The surface this nanobody covers, on a PIN domain-containing protein from Eubacteriales, runs from a group of helices to an exposed strand and the loop that follows it. It mixes hydrophobic side chains, charged ones and open backbone.

The target sequence: MRVTVDTNVLISALGWNGAEAAVLEMVLDCSLDLCISTQILSEFYRVVQYPKLGFTDEEIDGFIGRLLPKAILLTPSKKINAVEADPDDDKIIECAVEGKSSYIITGDKHLLQLCEYEGIGILKASEFLQIISSNNKL

The starting nanobody: QVQLVESGGGLVQPGGSLRLSCVDSRSGVRYLLMNWYRQAPGKERELVAALFDDGVTYYADSVKGRFTISRDNAKNTVYLQMRDLKPEDTAVYYCNLLSEEDSIGGPWGQGTQVTVSS

Modelled complex:
């Protein structure tokens, strides 16, 4: 199963022990495939270095060093205009379409309001974890 | 067919230096992300360095201050300058270059062996 996450989900996974971290641990243990674009990755790496976030270089670089070898890296070529309120949200959809992701995992309300895009489900990390738990054939 | 060729590996003493090159046979390609990985026998491949299109760089903690990634767009070549080499740097080094022509992943080279021993 392939998923795409936004920059804030990556930041949350680095900094907090919650649903976002649980999703990313599934990527790191190879039970989930992550599609990430060079644009999303570059934004994440720049933003996490902001002093106000309080991450050490060791935490940031450790996270990147574990994530990149496990991720499906891509460079989307098609432009998508699905979210007029925030063009940066279109970059997430572009990544998911190019990568053929089953889900976009985000906390962004503009993306969540779409509910889906071309068969790609759009949901929060906690909702995703509930779906995969239900699909484990109780 | 896309071909990446790594070169510049070899046998070197501890404290020595090497410069690895990764040459892409494609003409006029714009790289968006350039990676160097390494893999020692019996270990997983690890990310050593990355260079983003906007010039932002990443280095693994084990190589910070010793390794420098760079590129020469005129030659379609990406470099890894390695200084103060240590036995634990012994591995096969691979480049992986993502361009705007690569929708999913980028090509990999065959790798170049770096051996650091006394």

Numbering is sequential along each chain, with no antibody scheme. All structures and binding outcomes here come from computed models of the complex, not from measurements.

At the start, the binder's CDR2 lies against the helices around target Tyr45, its framework covers target Leu68 and Pro69, and CDR3 follows target Leu73 to Thr75. Each round makes swaps in the parent sequence, the best design so far.

The first variant, p.Val56Ile + p.Ser103Gly + p.Ile104Glu, looks like a better binder in the model and becomes the parent. In CDR2, Ile56 keeps valine's contact with target Tyr45 and also reaches Arg46. In CDR3, Gly103 gives up serine's hydrogen bond to target Glu98 but adds backbone bonding to target Thr75, while binder Asp102 loses its bond there. Glu104 still lies against target Leu74, now meets Ile72, and forms a salt bridge with Arg2. Glutamate plausibly suits a spot with both hydrophobic and positive neighbors, though no swap can take sole credit.

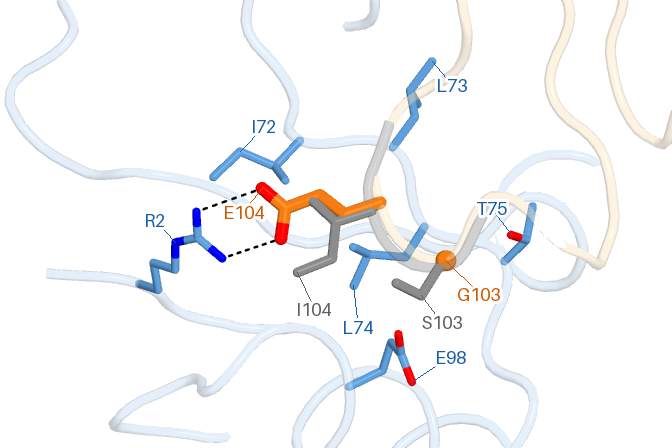
p.Ser103Gly and p.Ile104Glu near target Arg2, Leu74, Thr75 and Glu98, with old side chains gray, new ones orange and target residues blue. These views use one predicted model apiece and draw its polar contacts as dashes; a bond that most other predictions lack is treated as absent in the text.

Next, p.Tyr58Val + p.Gly103Asn + p.Gly105Tyr is worth a look, because it severely impairs predicted binding. The model cannot place this variant reliably. In the parent, CDR2's Tyr58 spans target Tyr45, Asp61 and Ile64, and the two CDR3 glycines bond to the backbone of target Thr75 and Leu73. Valine may be too short, or the larger residues may crowd the strand.

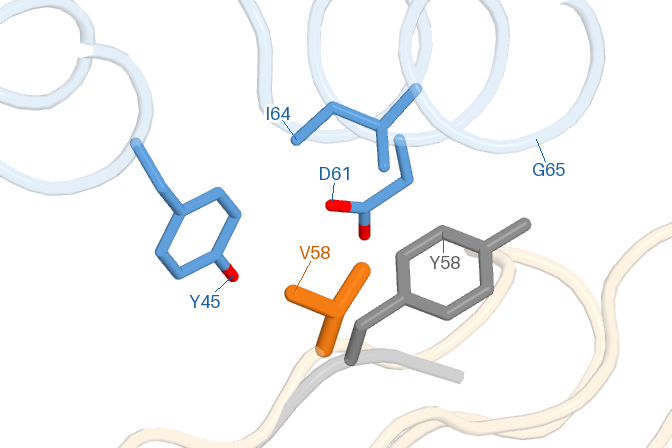
p.Tyr58Val beside target Tyr45, Asp61 and Ile64.

With p.Glu100Asp, predicted binding is far weaker than the parent's, and no dependable complex emerges. CDR3's Glu100 only grazes target Thr75 and aspartate keeps its charge, so the contacts do not explain the drop.

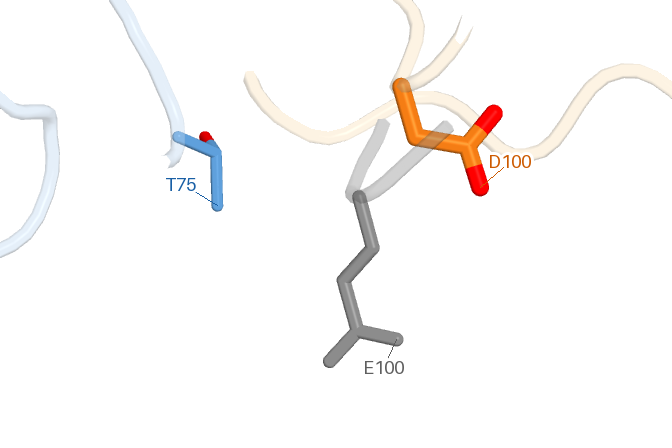
p.Glu100Asp beside target Thr75.

Modeling suggests that upon p.Thr57Ser + p.Tyr59Gly + p.Asp102Tyr the binder loses much of its affinity, and its placement becomes uncertain. CDR2's Thr57 has a backbone hydrogen bond to target Tyr45, while binder Tyr59 and Asp102 merely brush target Asp61 and Thr75. Smaller side chains could loosen CDR2, or a new ring could disturb CDR3.

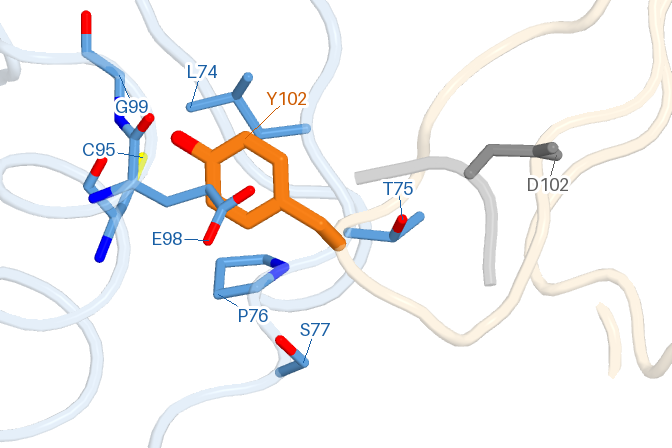
p.Asp102Tyr, laid onto the earlier design's pose, near target Thr75 and Glu98.

Under p.Glu101Ser, predicted affinity holds steady, and the parent stays. Neither residue keeps a lasting hold on the target from this CDR3 position. Elsewhere, binder Asp54 loses a hydrogen bond to target Ser42 and binder Ile56 slips off target Arg46, at little apparent cost.

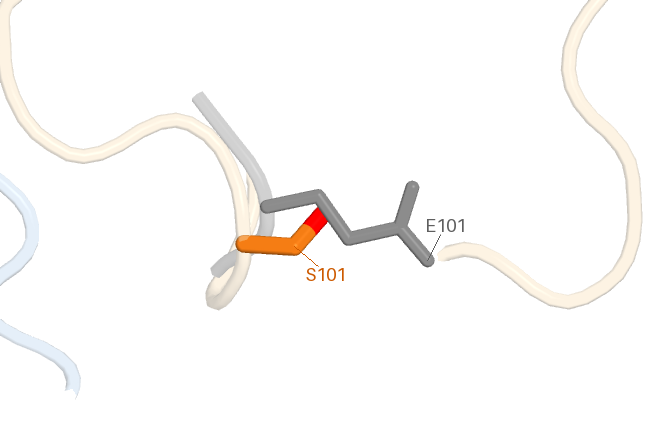
p.Glu101Ser, with no target residue close enough to draw.

If p.Leu32Lys is applied, binding is expected to go up, and the swap is carried forward. In CDR1, lysine rests against target Thr38 and Thr75 just as leucine does, which its long carbon stem allows. The contacts leave the gain unexplained: binder Gly103 actually loses its bonds to target Thr75, and binder Ile56 its contact with target Arg46.

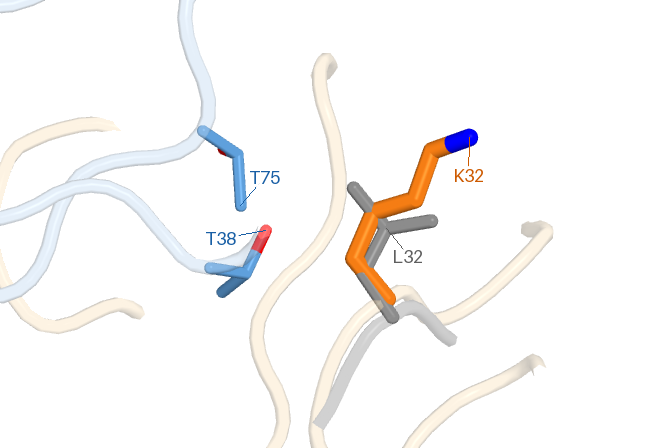
p.Leu32Lys beside target Thr38 and Thr75.

The p.Leu98Ala variant looks neither better nor worse in the model, and is not kept. CDR3's Leu98 touches target Leu73 and Thr75, whereas alanine reaches only Leu73. Binder Leu33 now meets target Leu73 too, perhaps making up for the lost bulk.

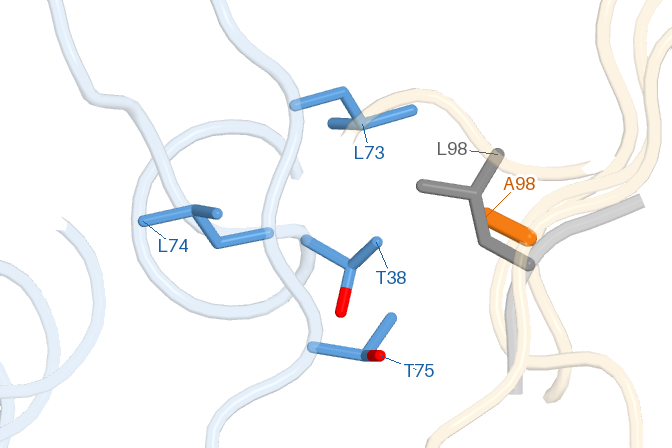
p.Leu98Ala near target Thr38, Leu73 and Thr75.

The combination p.Leu98His + p.Glu104Thr + p.Gly105Arg sharply impairs predicted binding, leaving no trustworthy complex. It puts a polar ring where leucine meets target Leu73, removes the charge that pairs with target Arg2, and adds a long side chain where glycine bonds to the strand. Any of these CDR3 changes could be responsible.

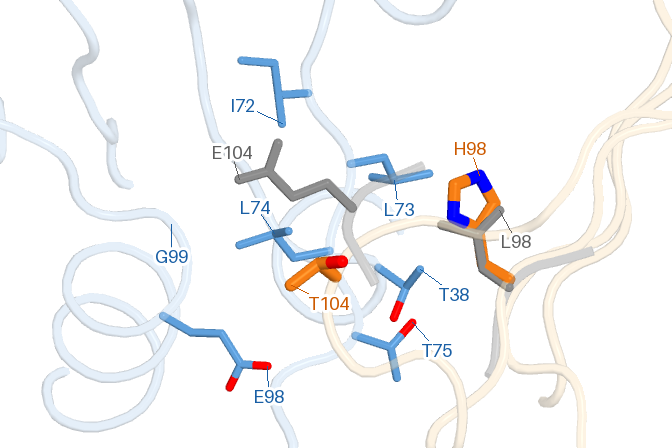
p.Glu104Thr and p.Leu98His near target Thr38, Ile72, Leu73 and Leu74.

For p.Leu33Tyr + p.Tyr59Ile + p.Glu104Asp, computed binding is far weaker than the parent's, with no settled position on the target. Tyrosine may be too large where CDR1's Leu33 meets target Thr38, and aspartate may be too short to both cover target Leu74 and reach Arg2. Binder Tyr59 has little direct contact to lose, but could support CDR2.

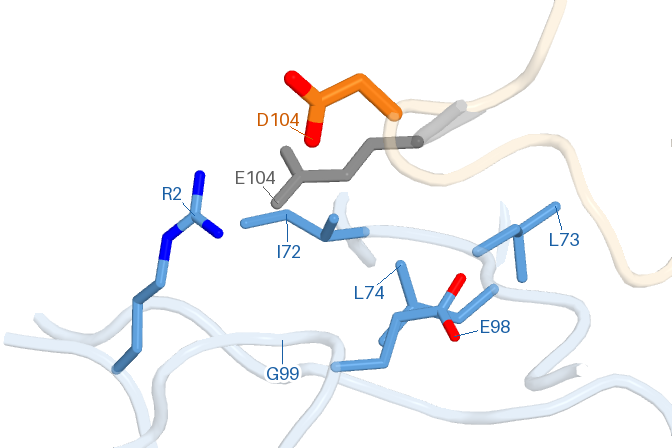
p.Glu104Asp, laid onto the earlier design's pose, near target Arg2, Ile72 and Leu74.

Upon p.Leu33Thr + p.Tyr58Leu + p.Glu104His, the modeled binder loses a great deal of affinity and cannot be placed with assurance. The swaps shrink the side chain against target Thr38, remove the ring over target Tyr45 and Ile64, and take away the acidic partner of target Arg2. Their separate costs are unknown.

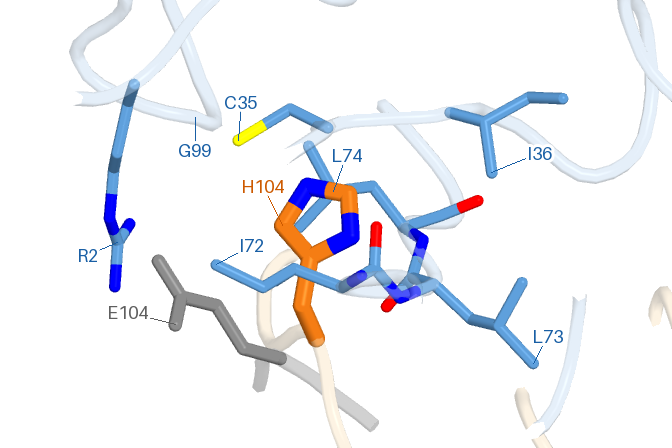
p.Glu104His, laid onto the earlier design's pose, near target Arg2, Ile72 and Leu74.

Under p.Ser99Asp, predicted affinity goes down steeply, and the binding mode becomes unclear. CDR3's Ser99 has a backbone hydrogen bond to target Thr75. Aspartate could in principle keep that bond, so its charge or extra size may be unsettling the loop.

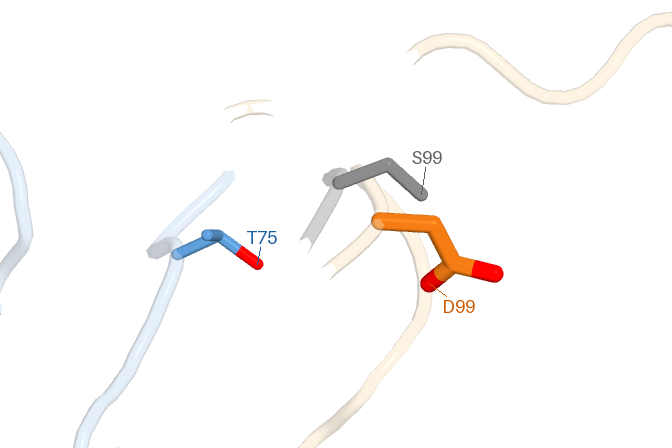
p.Ser99Asp beside target Thr75.

Apply p.Leu98Ile and binding is predicted to go up, giving a new parent. Isoleucine keeps the contact with target Leu73 and trades Thr75 for Thr38. Binder Ile56 regains target Arg46, although the binder's Asp61 comes close to the like-charged target Glu58. Since alanine roughly matches leucine here, shape probably matters more than bulk.

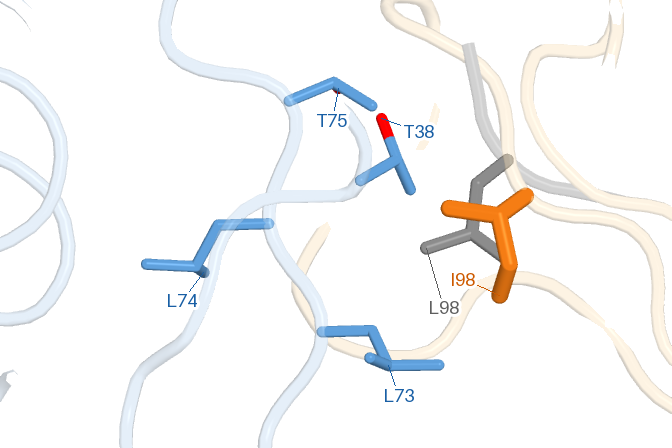
p.Leu98Ile near target Thr38, Leu73 and Thr75.

Made in this parent, p.Glu100Asp looks like neither a better nor a worse binder in the model, and is set aside. Glutamate now rests against target Thr75, while aspartate hardly reaches it. The close approach of binder Asp61 to target Glu58 also disappears. The same swap was very costly earlier, so its effect seems to depend on the surrounding sequence.

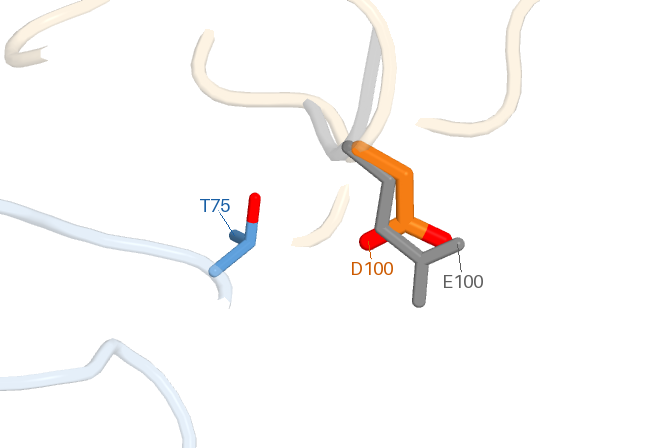
p.Glu100Asp beside target Thr75.

The set p.Tyr31Leu + p.Lys32Leu + p.Glu100Asp improves predicted binding and becomes the parent. CDR1 position 31 makes no lasting contact with either residue. Leu32 keeps target Thr75 but lacks lysine's contact with Thr38, and Asp100 only skims target Thr75. Elsewhere, binder Gly103 recovers its bonds to target Thr75, binder Leu47 gains target Pro69, and the like-charge pairing with target Glu58 goes. The benefit may therefore be indirect. Asp100 alone is neutral in this background, and the CDR1 swaps are not separated.

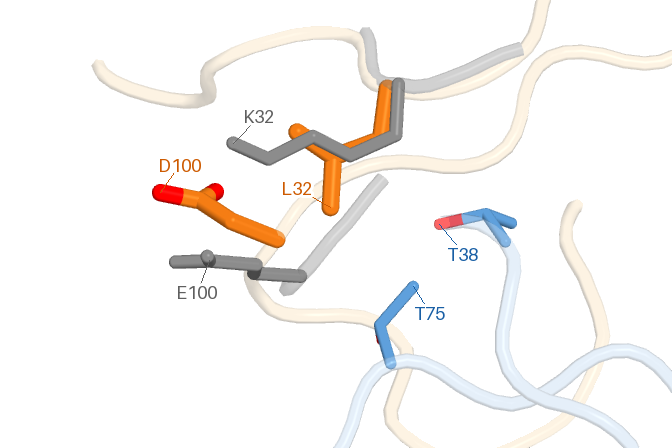
p.Lys32Leu and p.Glu100Asp near target Thr38 and Thr75.

With p.Leu32Phe, computed binding is far weaker than the parent's, and no reliable complex forms. Leucine sits against target Thr75. Both leucine and lysine are accommodated here, which suggests that a broad, rigid ring is harder to fit.

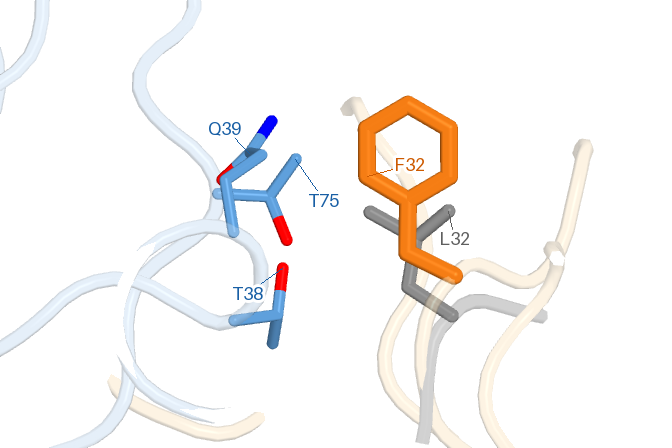
p.Leu32Phe near target Thr38, Gln39 and Thr75.

The best design overall comes from round 14 and carries p.Tyr31Leu + p.Val56Ile + p.Leu98Ile + p.Glu100Asp + p.Ser103Gly + p.Ile104Glu. It is predicted to bind far better than the starting nanobody, with a confidently modeled interface.

Its sequence: QVQLVESGGGLVQPGGSLRLSCVDSRSGVRLLLMNWYRQAPGKERELVAALFDDGITYYADSVKGRFTISRDNAKNTVYLQMRDLKPEDTAVYYCNLISDEDGEGGPWGQGTQVTVSS

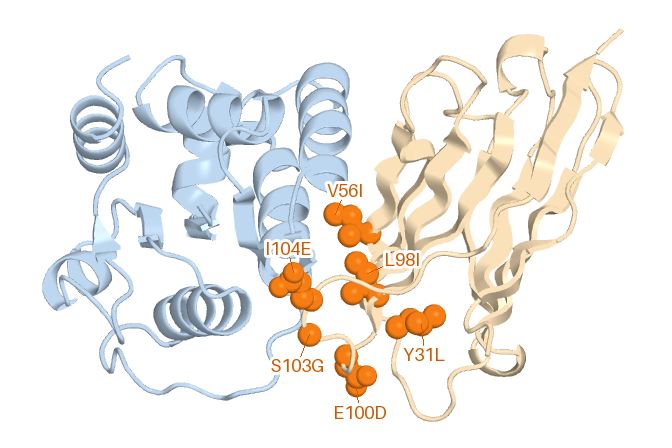
The whole final complex, with the target pale blue, the binder pale orange and side chains that differ from the start as orange spheres.

Along the target's strand and loop, the predictions favor a CDR3 that hydrogen bonds through its backbone, with Ser99, Gly103 and Gly105 lying against target Leu73 and Thr75. They also favor isoleucine at binder position 98 against target Leu73, and glutamate at 104 to cover target Ile72 and Leu74 while pairing with Arg2.

On the helices, the favored design surrounds target Tyr45 with the binder's Phe52, Ile56 and Tyr58. Binder Asp54 pairs with target Arg46 and binder Lys64 with target Asp61, while binder Tyr37 and Leu47 cover target Pro69. Near the target's two threonines, Thr38 and Thr75, it uses leucine at binder position 33 and accepts leucine or lysine at 32.

The clearest things to avoid are phenylalanine at binder position 32 and aspartate at 99, each very costly by itself in the models. Replacing binder Leu33, Tyr58, Glu104 or Gly105 also looks risky, though that evidence comes only from combined swaps.